Side-chain substitutions in an antibody Fv against a DUF2283 protein

The starting design is an antibody Fv modelled against the strands and loops of a bacterial DUF2283 domain-containing protein. All structures and binding effects described here are computed, not measured.

Target sequence: MRLEYFPDTDTLYIQLTDVRGADAQEVAEDVVLDFDDKGNVIGIEIEHASRRMNLRDLHVSALPQAV

Starting design: VH: QVQLQESGPGLVKPSETLSLTCTVSGGKMMTVPILLGWIRQPPGKGLEWIGSIGKGGKTNYNPSLKSRVTISVDTSKNQFSLKMNSMTAADTAVYYCARLPIYRDLYSPDEEDPFIYYWGQGTLVTVSS VL: QSALTQPPSVSGAPGQRVAISCTGSSAYIGDGNLVHWYQQLPRTAPKLLIYGSNTRPSGVPDRFSGSQSGTSASLVITGLQPEDEADYFCQSYERSSGRVVFGTGTKVTVL

The predicted pose of the binder on its target:
């Protein structure tokens, strides 16, 4: 899983897999899901991310491997 | 399901500017791993990539057309556009808008590999003297 | 000279196998560069047929298959049908210039 922040667009992108996306749907205000051609979610896009969360504060626990 | 529809004039005079618009429906127009693009096909000939635009407004143009081409996005209208200056008879073609997913490796994101998943229906643009 | 070269035409009878080659330099087909394929029926827009060298999107029959090795890619049609009569284009991406590049196109004729 890869988290990327794009300052120019204030966008946080969460890439779940390396599969290419075919479609994208906004499922809530500022929250977009990317789907492959079989309907699996492959990425999550959060717009206006700095207004919605503290980008300097990431807490991770119970993952199978340490980051 | 995402659909793309071109709109604009079918006839352009020599030396004038072509202006085409593509309307995107059925989904989000673009996200981080999705480019928007324009492709043309002269009658009876092959496909030529014109250029693409990504989230944040980053453009890549065909070097042979770069001096004449501008691609832009209007997110409020779910539209993107092509402007091409100084049209000549050689620019007569069917123009397609396109939506291009990018393959992005989790470990090597710089190795992008776009392909065209959705094509517009195409619009014939004739440049006549 | 085109960056991606395809034969101008191939033909086969219904039920036969045809193959379309797509060749280029290592800048266009090589390590990490994937080849994609499009079908264009007469007087219609192109349609995605194969992406990522060998993946069929939903709705594409399994008689279409793709492969890639070295600086060459191949599209294979087995069990050729009359509706497969179309133009076929390969496509790759040149990373150094950020350029989408199409092959020269191949007309498939069903006899």

Numbering is sequential along each chain, and binder residues are marked VH or VL. CDR-H1 lies across the target's strands, beside VH Lys55 of CDR-H2, which pairs with target Glu45 and Glu47. CDR-H3 covers the target's N-terminus and much of its stretch from Gln15 to Asp23, while VL reaches target Asp37. Each variant is built on and compared with the template, the best design so far.

Variant 1. VH Pro101→Arg + VH Leu106→Tyr + VH Tyr107→Glu. The proline rests on target Gly21 and the leucine on target Met1, Gln15 and Thr17; the tyrosine has no stable contact. The variant is predicted to bind more weakly and is dropped. VH Arg101 forms a salt bridge with target Asp34, but VH Thr31 and Pro33 lose that residue, so the new pair may come at CDR-H1's expense.

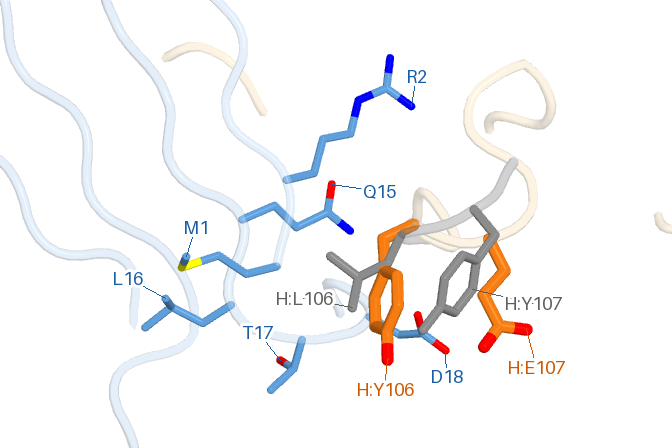
VH Leu106→Tyr + VH Tyr107→Glu near target Met1, Gln15 and Asp18, with old side chains gray, new ones orange and target residues blue. These views use one predicted model apiece and draw its polar contacts as dashes; some don't hold up in repeat predictions, and the text doesn't count them.

Variant 2. VH Ile34→Glu + VH Tyr107→Leu. Only the isoleucine touches the target, grazing its Ala24 and Asp34. Predicted binding is weaker, and the template stays. The glutamate hydrogen-bonds to the backbone of target Ala22, while VH Thr31 loses its contacts. An acid may be unwelcome so near target Asp34.

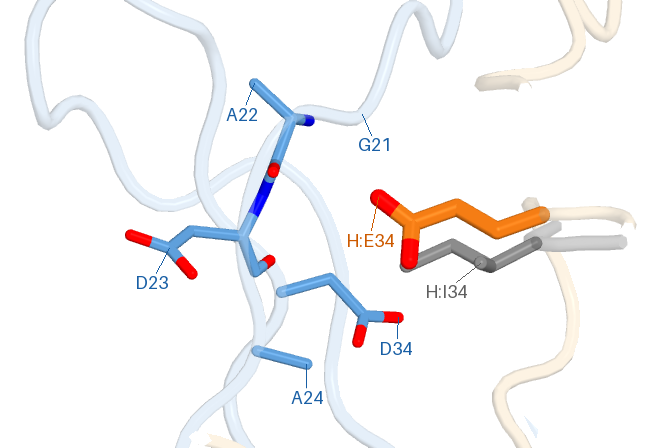
VH Ile34→Glu near target Ala22, Ala24 and Asp34.

Variant 3. VH Pro101→His + VL Ser58→Glu. The proline lies against target Gly21, and the serine hydrogen-bonds with target Asp37. This pair is predicted to bind more weakly and is set aside. Histidine bonds to the backbone of target Gly21 and Ala22, but glutamate gives up the serine's bonds, plausibly because like charges repel.

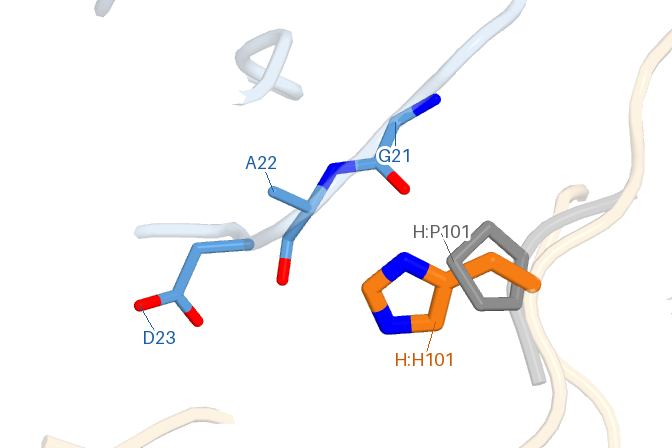
VH Pro101→His beside target Gly21, Ala22 and Asp23.

Variant 4. VH Arg104→Ser + VH Tyr118→Leu. The arginine pairs with target Glu4 and bonds to target Gln15; the tyrosine bonds to and packs against target Asp23. The model has the variant binding more weakly, so neither is kept. Serine preserves the bonds to target Gln15, but the salt bridge and the tyrosine's contacts vanish. Either loss could be responsible.

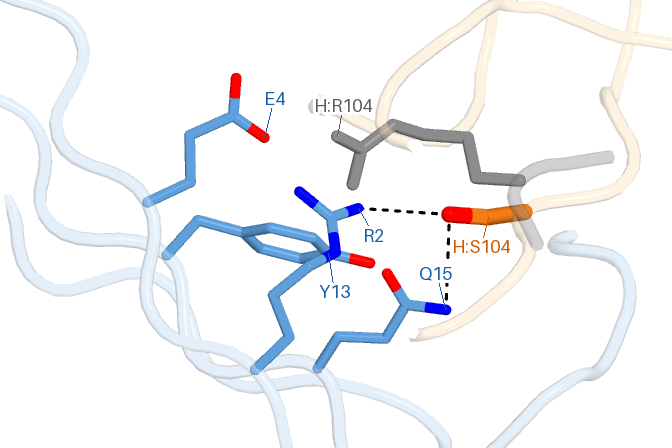
VH Arg104→Ser near target Glu4 and Gln15.

Variant 5. VH Gly27→Arg + VH Thr31→Tyr + VH Lys55→Ala. The glycine skims target Ala24 and Gln25, the threonine contacts target Asp34 and Glu45, and the lysine bridges target Glu45 and Glu47. The variant is predicted to bind far more weakly and is discarded. It cannot be placed reliably on the target, so lost charge pairing and crowding in CDR-H1 are only guesses.

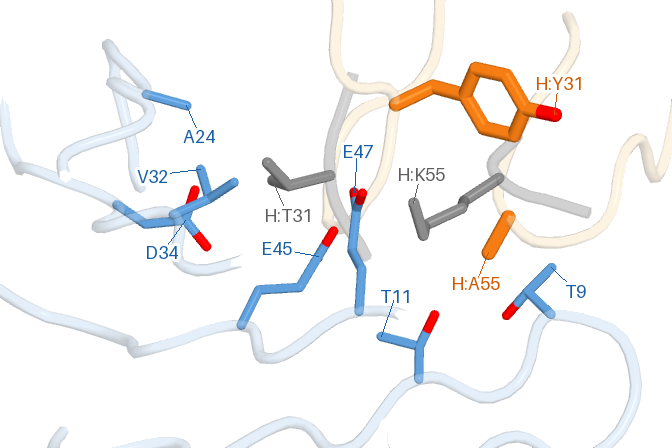
VH Thr31→Tyr + VH Lys55→Ala laid onto the template's pose, near target Asp34, Glu45 and Glu47.

Variant 6. VH Pro33→Asn + VH Pro101→Asn + VL Leu34→Asp. The first proline sits on target Tyr13 and Asp34, the second on target Gly21, and the leucine brushes target Arg20. Predicted to bind more tightly, this variant becomes the template. VH Asn33 hydrogen-bonds to both of its proline's former partners, VH Asn101 bonds to the backbone of target Gly21, and VL Asp34 forms a salt bridge with target Arg20. Matching polar groups with polar partners probably helps, though no single substitution can be credited.

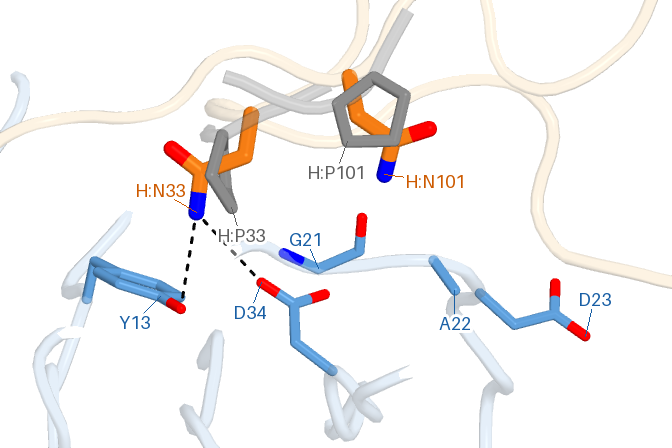
VH Pro33→Asn + VH Pro101→Asn with target Tyr13, Gly21 and Asp34.

Variant 7. VH Gly56→Gln + VL Ser58→Asn. The glycine just reaches target Thr9, and the serine bonds with target Asp37. Binding is predicted to weaken, leaving the template unchanged. Glutamine adds contacts with target Phe6 and Thr9, but VH Lys55 slips off that threonine, and the backbone of VL residue 58 loses its bond to target Asp37. These losses may outweigh the additions.

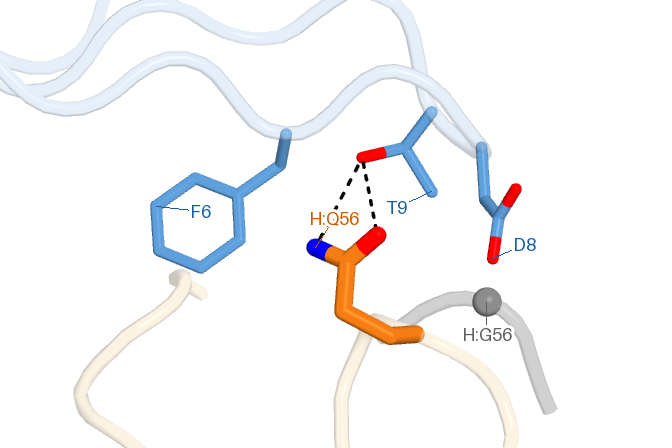
VH Gly56→Gln near target Phe6, Asp8 and Thr9.

Variant 8. VH Asp105→Ser + VH Leu106→Met. The aspartate sits close to the like-charged target Asp18, and the leucine now lies against target Arg2, Gln15 and Asp18. The pair is predicted to bind more tightly and is carried forward. Serine makes little contact, while methionine extends the packing to target Met1 and Thr17. Relief of repulsion, broader packing or both could explain the gain.

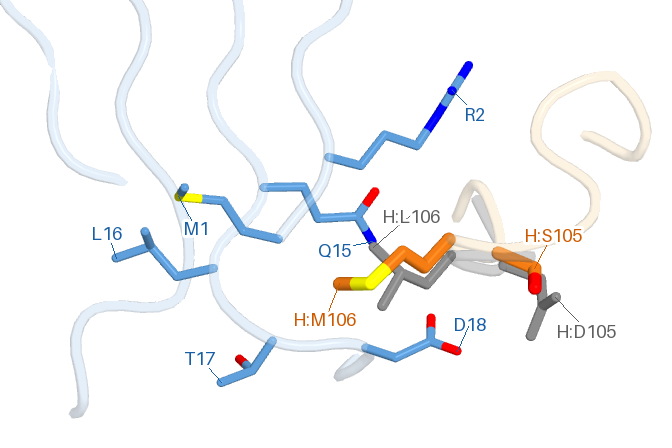
VH Asp105→Ser + VH Leu106→Met near target Met1, Thr17 and Asp18.

Variant 9. VH Ile34→Val + VH Lys55→Phe + VH Tyr117→Arg + VL Pro57→Val. The lysine pairs with target Glu45 and Glu47, and the tyrosine rests on target Ala22. The isoleucine and proline graze target Ala24 and Asp37, respectively. Much weaker binding is predicted, and the template stands. Phenylalanine still lies against target Thr9 and Thr11 but cannot form salt bridges, the likeliest cost since the other contacts change little.

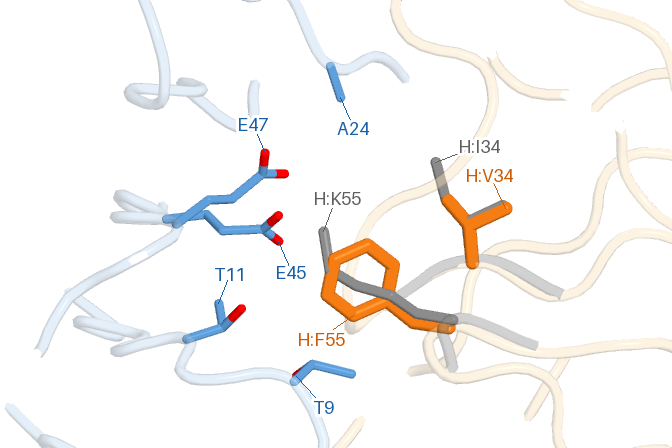
VH Ile34→Val + VH Lys55→Phe with target Ala24, Glu45 and Glu47.

Variant 10. VH Val32→Phe + VH Lys55→Arg + VH Arg104→Ile + VH Pro109→Ser. The valine nestles among target Phe6, Thr11, Tyr13 and Glu45, next to the lysine's salt bridges. The arginine touches target Phe6 and Gln15, and the proline target Arg2. This combination is expected to bind far more weakly and is dropped. No dependable pose emerges to explain why. Phenylalanine may be too bulky, and keeping a positive charge at VH position 55 does not rescue the set.

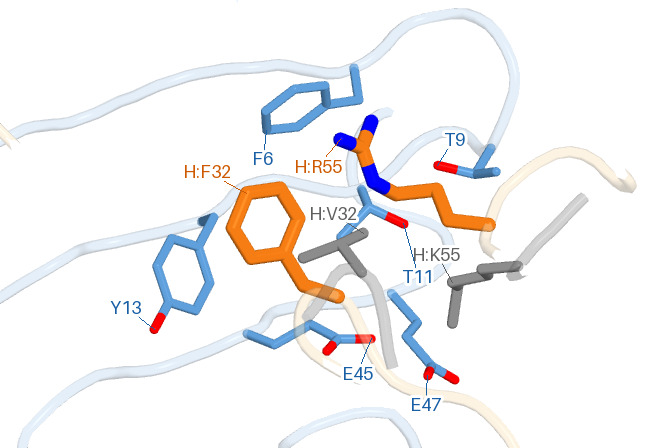
VH Val32→Phe + VH Lys55→Arg with target Phe6, Tyr13, Glu45 and Glu47.

Variant 11. VH Lys58→His + VH Arg104→Val. The lysine has no lasting contact, while the arginine leans on target Phe6 and bonds through its backbone to target Gln15. The variant is predicted to bind more weakly and is not kept. Histidine gains a hydrogen bond to target Asp8. Valine retains the backbone bond but misses target Phe6, suggesting that reach matters here.

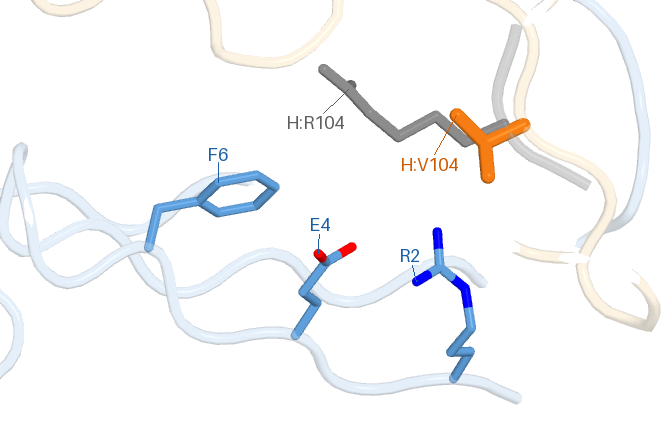
VH Arg104→Val near target Arg2, Glu4 and Phe6.

Variant 12. VH Gly56→Ser + VH Ser105→Pro + VH Met106→Ile + VH Tyr107→Ser. The methionine spans target Met1, Arg2, Gln15, Thr17 and Asp18; the others make only glancing contacts. Tighter binding is predicted, and all four enter the template. The backbones of VH Pro105 and Ile106 now hydrogen-bond to target Arg2, and most of the packing survives. Proline and β-branched isoleucine restrict backbone motion, which may hold the loop in a suitable shape.

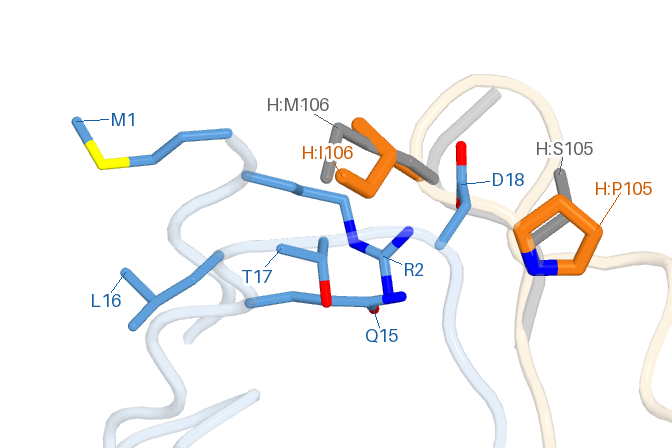
VH Ser105→Pro + VH Met106→Ile near target Arg2, Gln15 and Asp18.

Variant 13. VH Tyr103→Thr + VL Gly52→Asn. The tyrosine bonds to target Asp18 and lies along target Asp18, Val19 and Arg20; the glycine just meets that arginine. The result is predicted to bind more weakly, so the template holds. Both new residues contact target Arg20, but threonine misses the other two, and VH Asp113 loses its salt bridge. The large ring seems to cover this loop better.

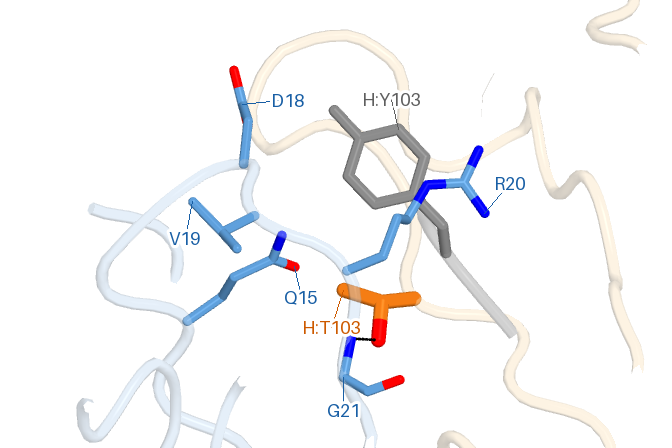
VH Tyr103→Thr beside target Asp18, Val19 and Arg20.

Variant 14. VH Ser107→Asp + VL Asp34→Ser. The serine grazes target Arg2, and the aspartate pairs with target Arg20. Predicted binding is about the same, and the template is retained. VH Asp107 remains peripheral, while VL Ser34 hydrogen-bonds to target Arg20, which may make up for the lost salt bridge.

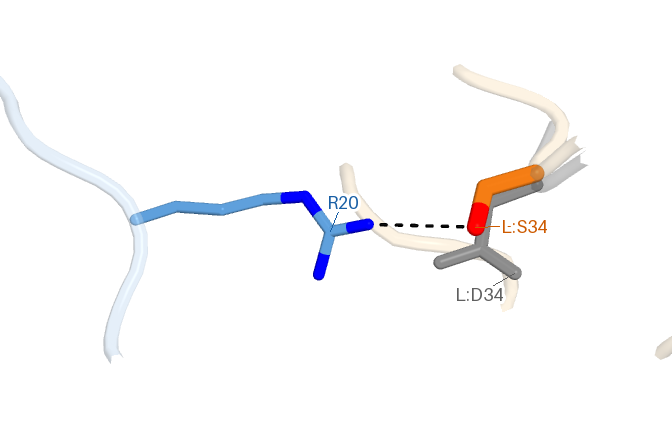
VL Asp34→Ser beside target Arg20.

Variant 15. VH Asn33→Ile + VH Lys55→Tyr + VH Asp113→Gln. The asparagine bonds to target Tyr13 and Asp34, the lysine pairs with target Glu45 and Glu47, and the aspartate with target Arg20. Predicted to bind far more weakly, the variant is discarded. Isoleucine packs more widely and tyrosine bonds to target Thr11, but the old polar links all disappear, as do CDR-H1's backbone bonds to target Ala24 and Gln25. Added packing apparently cannot replace them.

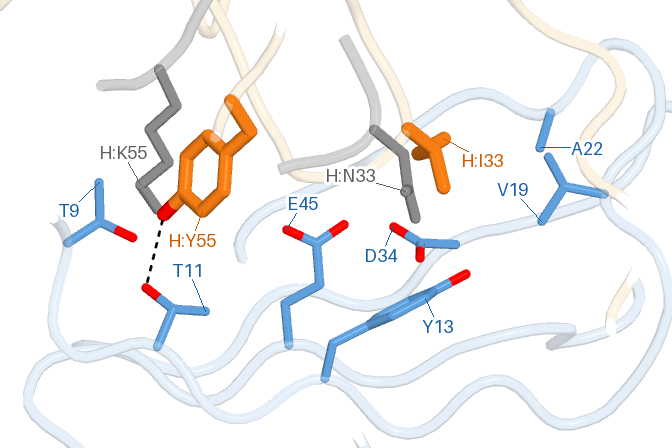
VH Asn33→Ile + VH Lys55→Tyr with target Thr11, Tyr13, Asp34 and Glu45.

The best design is variant 12, predicted to bind far more tightly than the start. It carries VH Asn33, Ser56, Asn101, Pro105, Ile106 and Ser107, together with VL Asp34.

Final design: VH: QVQLQESGPGLVKPSETLSLTCTVSGGKMMTVNILLGWIRQPPGKGLEWIGSIGKSGKTNYNPSLKSRVTISVDTSKNQFSLKMNSMTAADTAVYYCARLNIYRPISSPDEEDPFIYYWGQGTLVTVSS VL: QSALTQPPSVSGAPGQRVAISCTGSSAYIGDGNDVHWYQQLPRTAPKLLIYGSNTRPSGVPDRFSGSQSGTSASLVITGLQPEDEADYFCQSYERSSGRVVFGTGTKVTVL

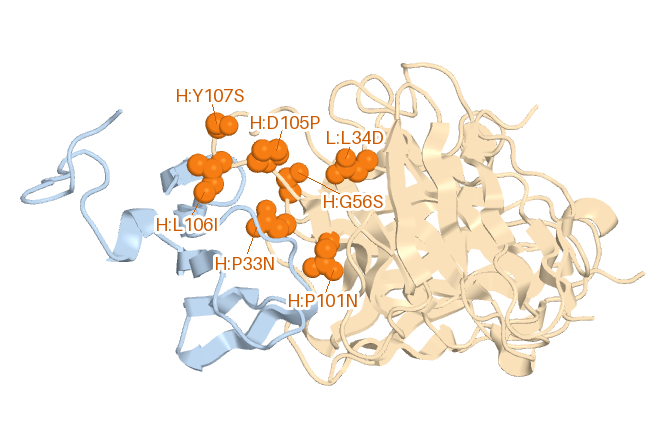
The final complex, with the target pale blue, the binder pale orange and side chains that differ from the start as orange spheres.

The predictions favor a binder that matches this target's charges and hydrogen-bonding groups, although every substitution came with others and individual roles are inferred. On the strands, they favor lysine at VH 55 facing target Glu45 and Glu47, since every variant replacing it has far weaker predicted binding. Nearby, VH Lys28 pairs with target Glu26 and Glu47, compact VH Val32 fits beside target Phe6 and Tyr13, and a small amide at VH 33 bonds to target Tyr13 and Asp34.

In CDR-H3, the models prefer asparagine at VH 101, an aromatic ring at 103, a long arginine at 104, and an uncharged 105 followed by a hydrophobic 106. Target Arg20 is best met by an acid at VH 113 and a polar partner at VL 34, and target Asp23 and Asp37 by VH Tyr118 and VL Ser58. The predictions argue against placing acids beside target Asp18, Asp34 or Asp37, adding bulky rings at VH 31 or 32, and trading salt bridges for hydrophobic packing.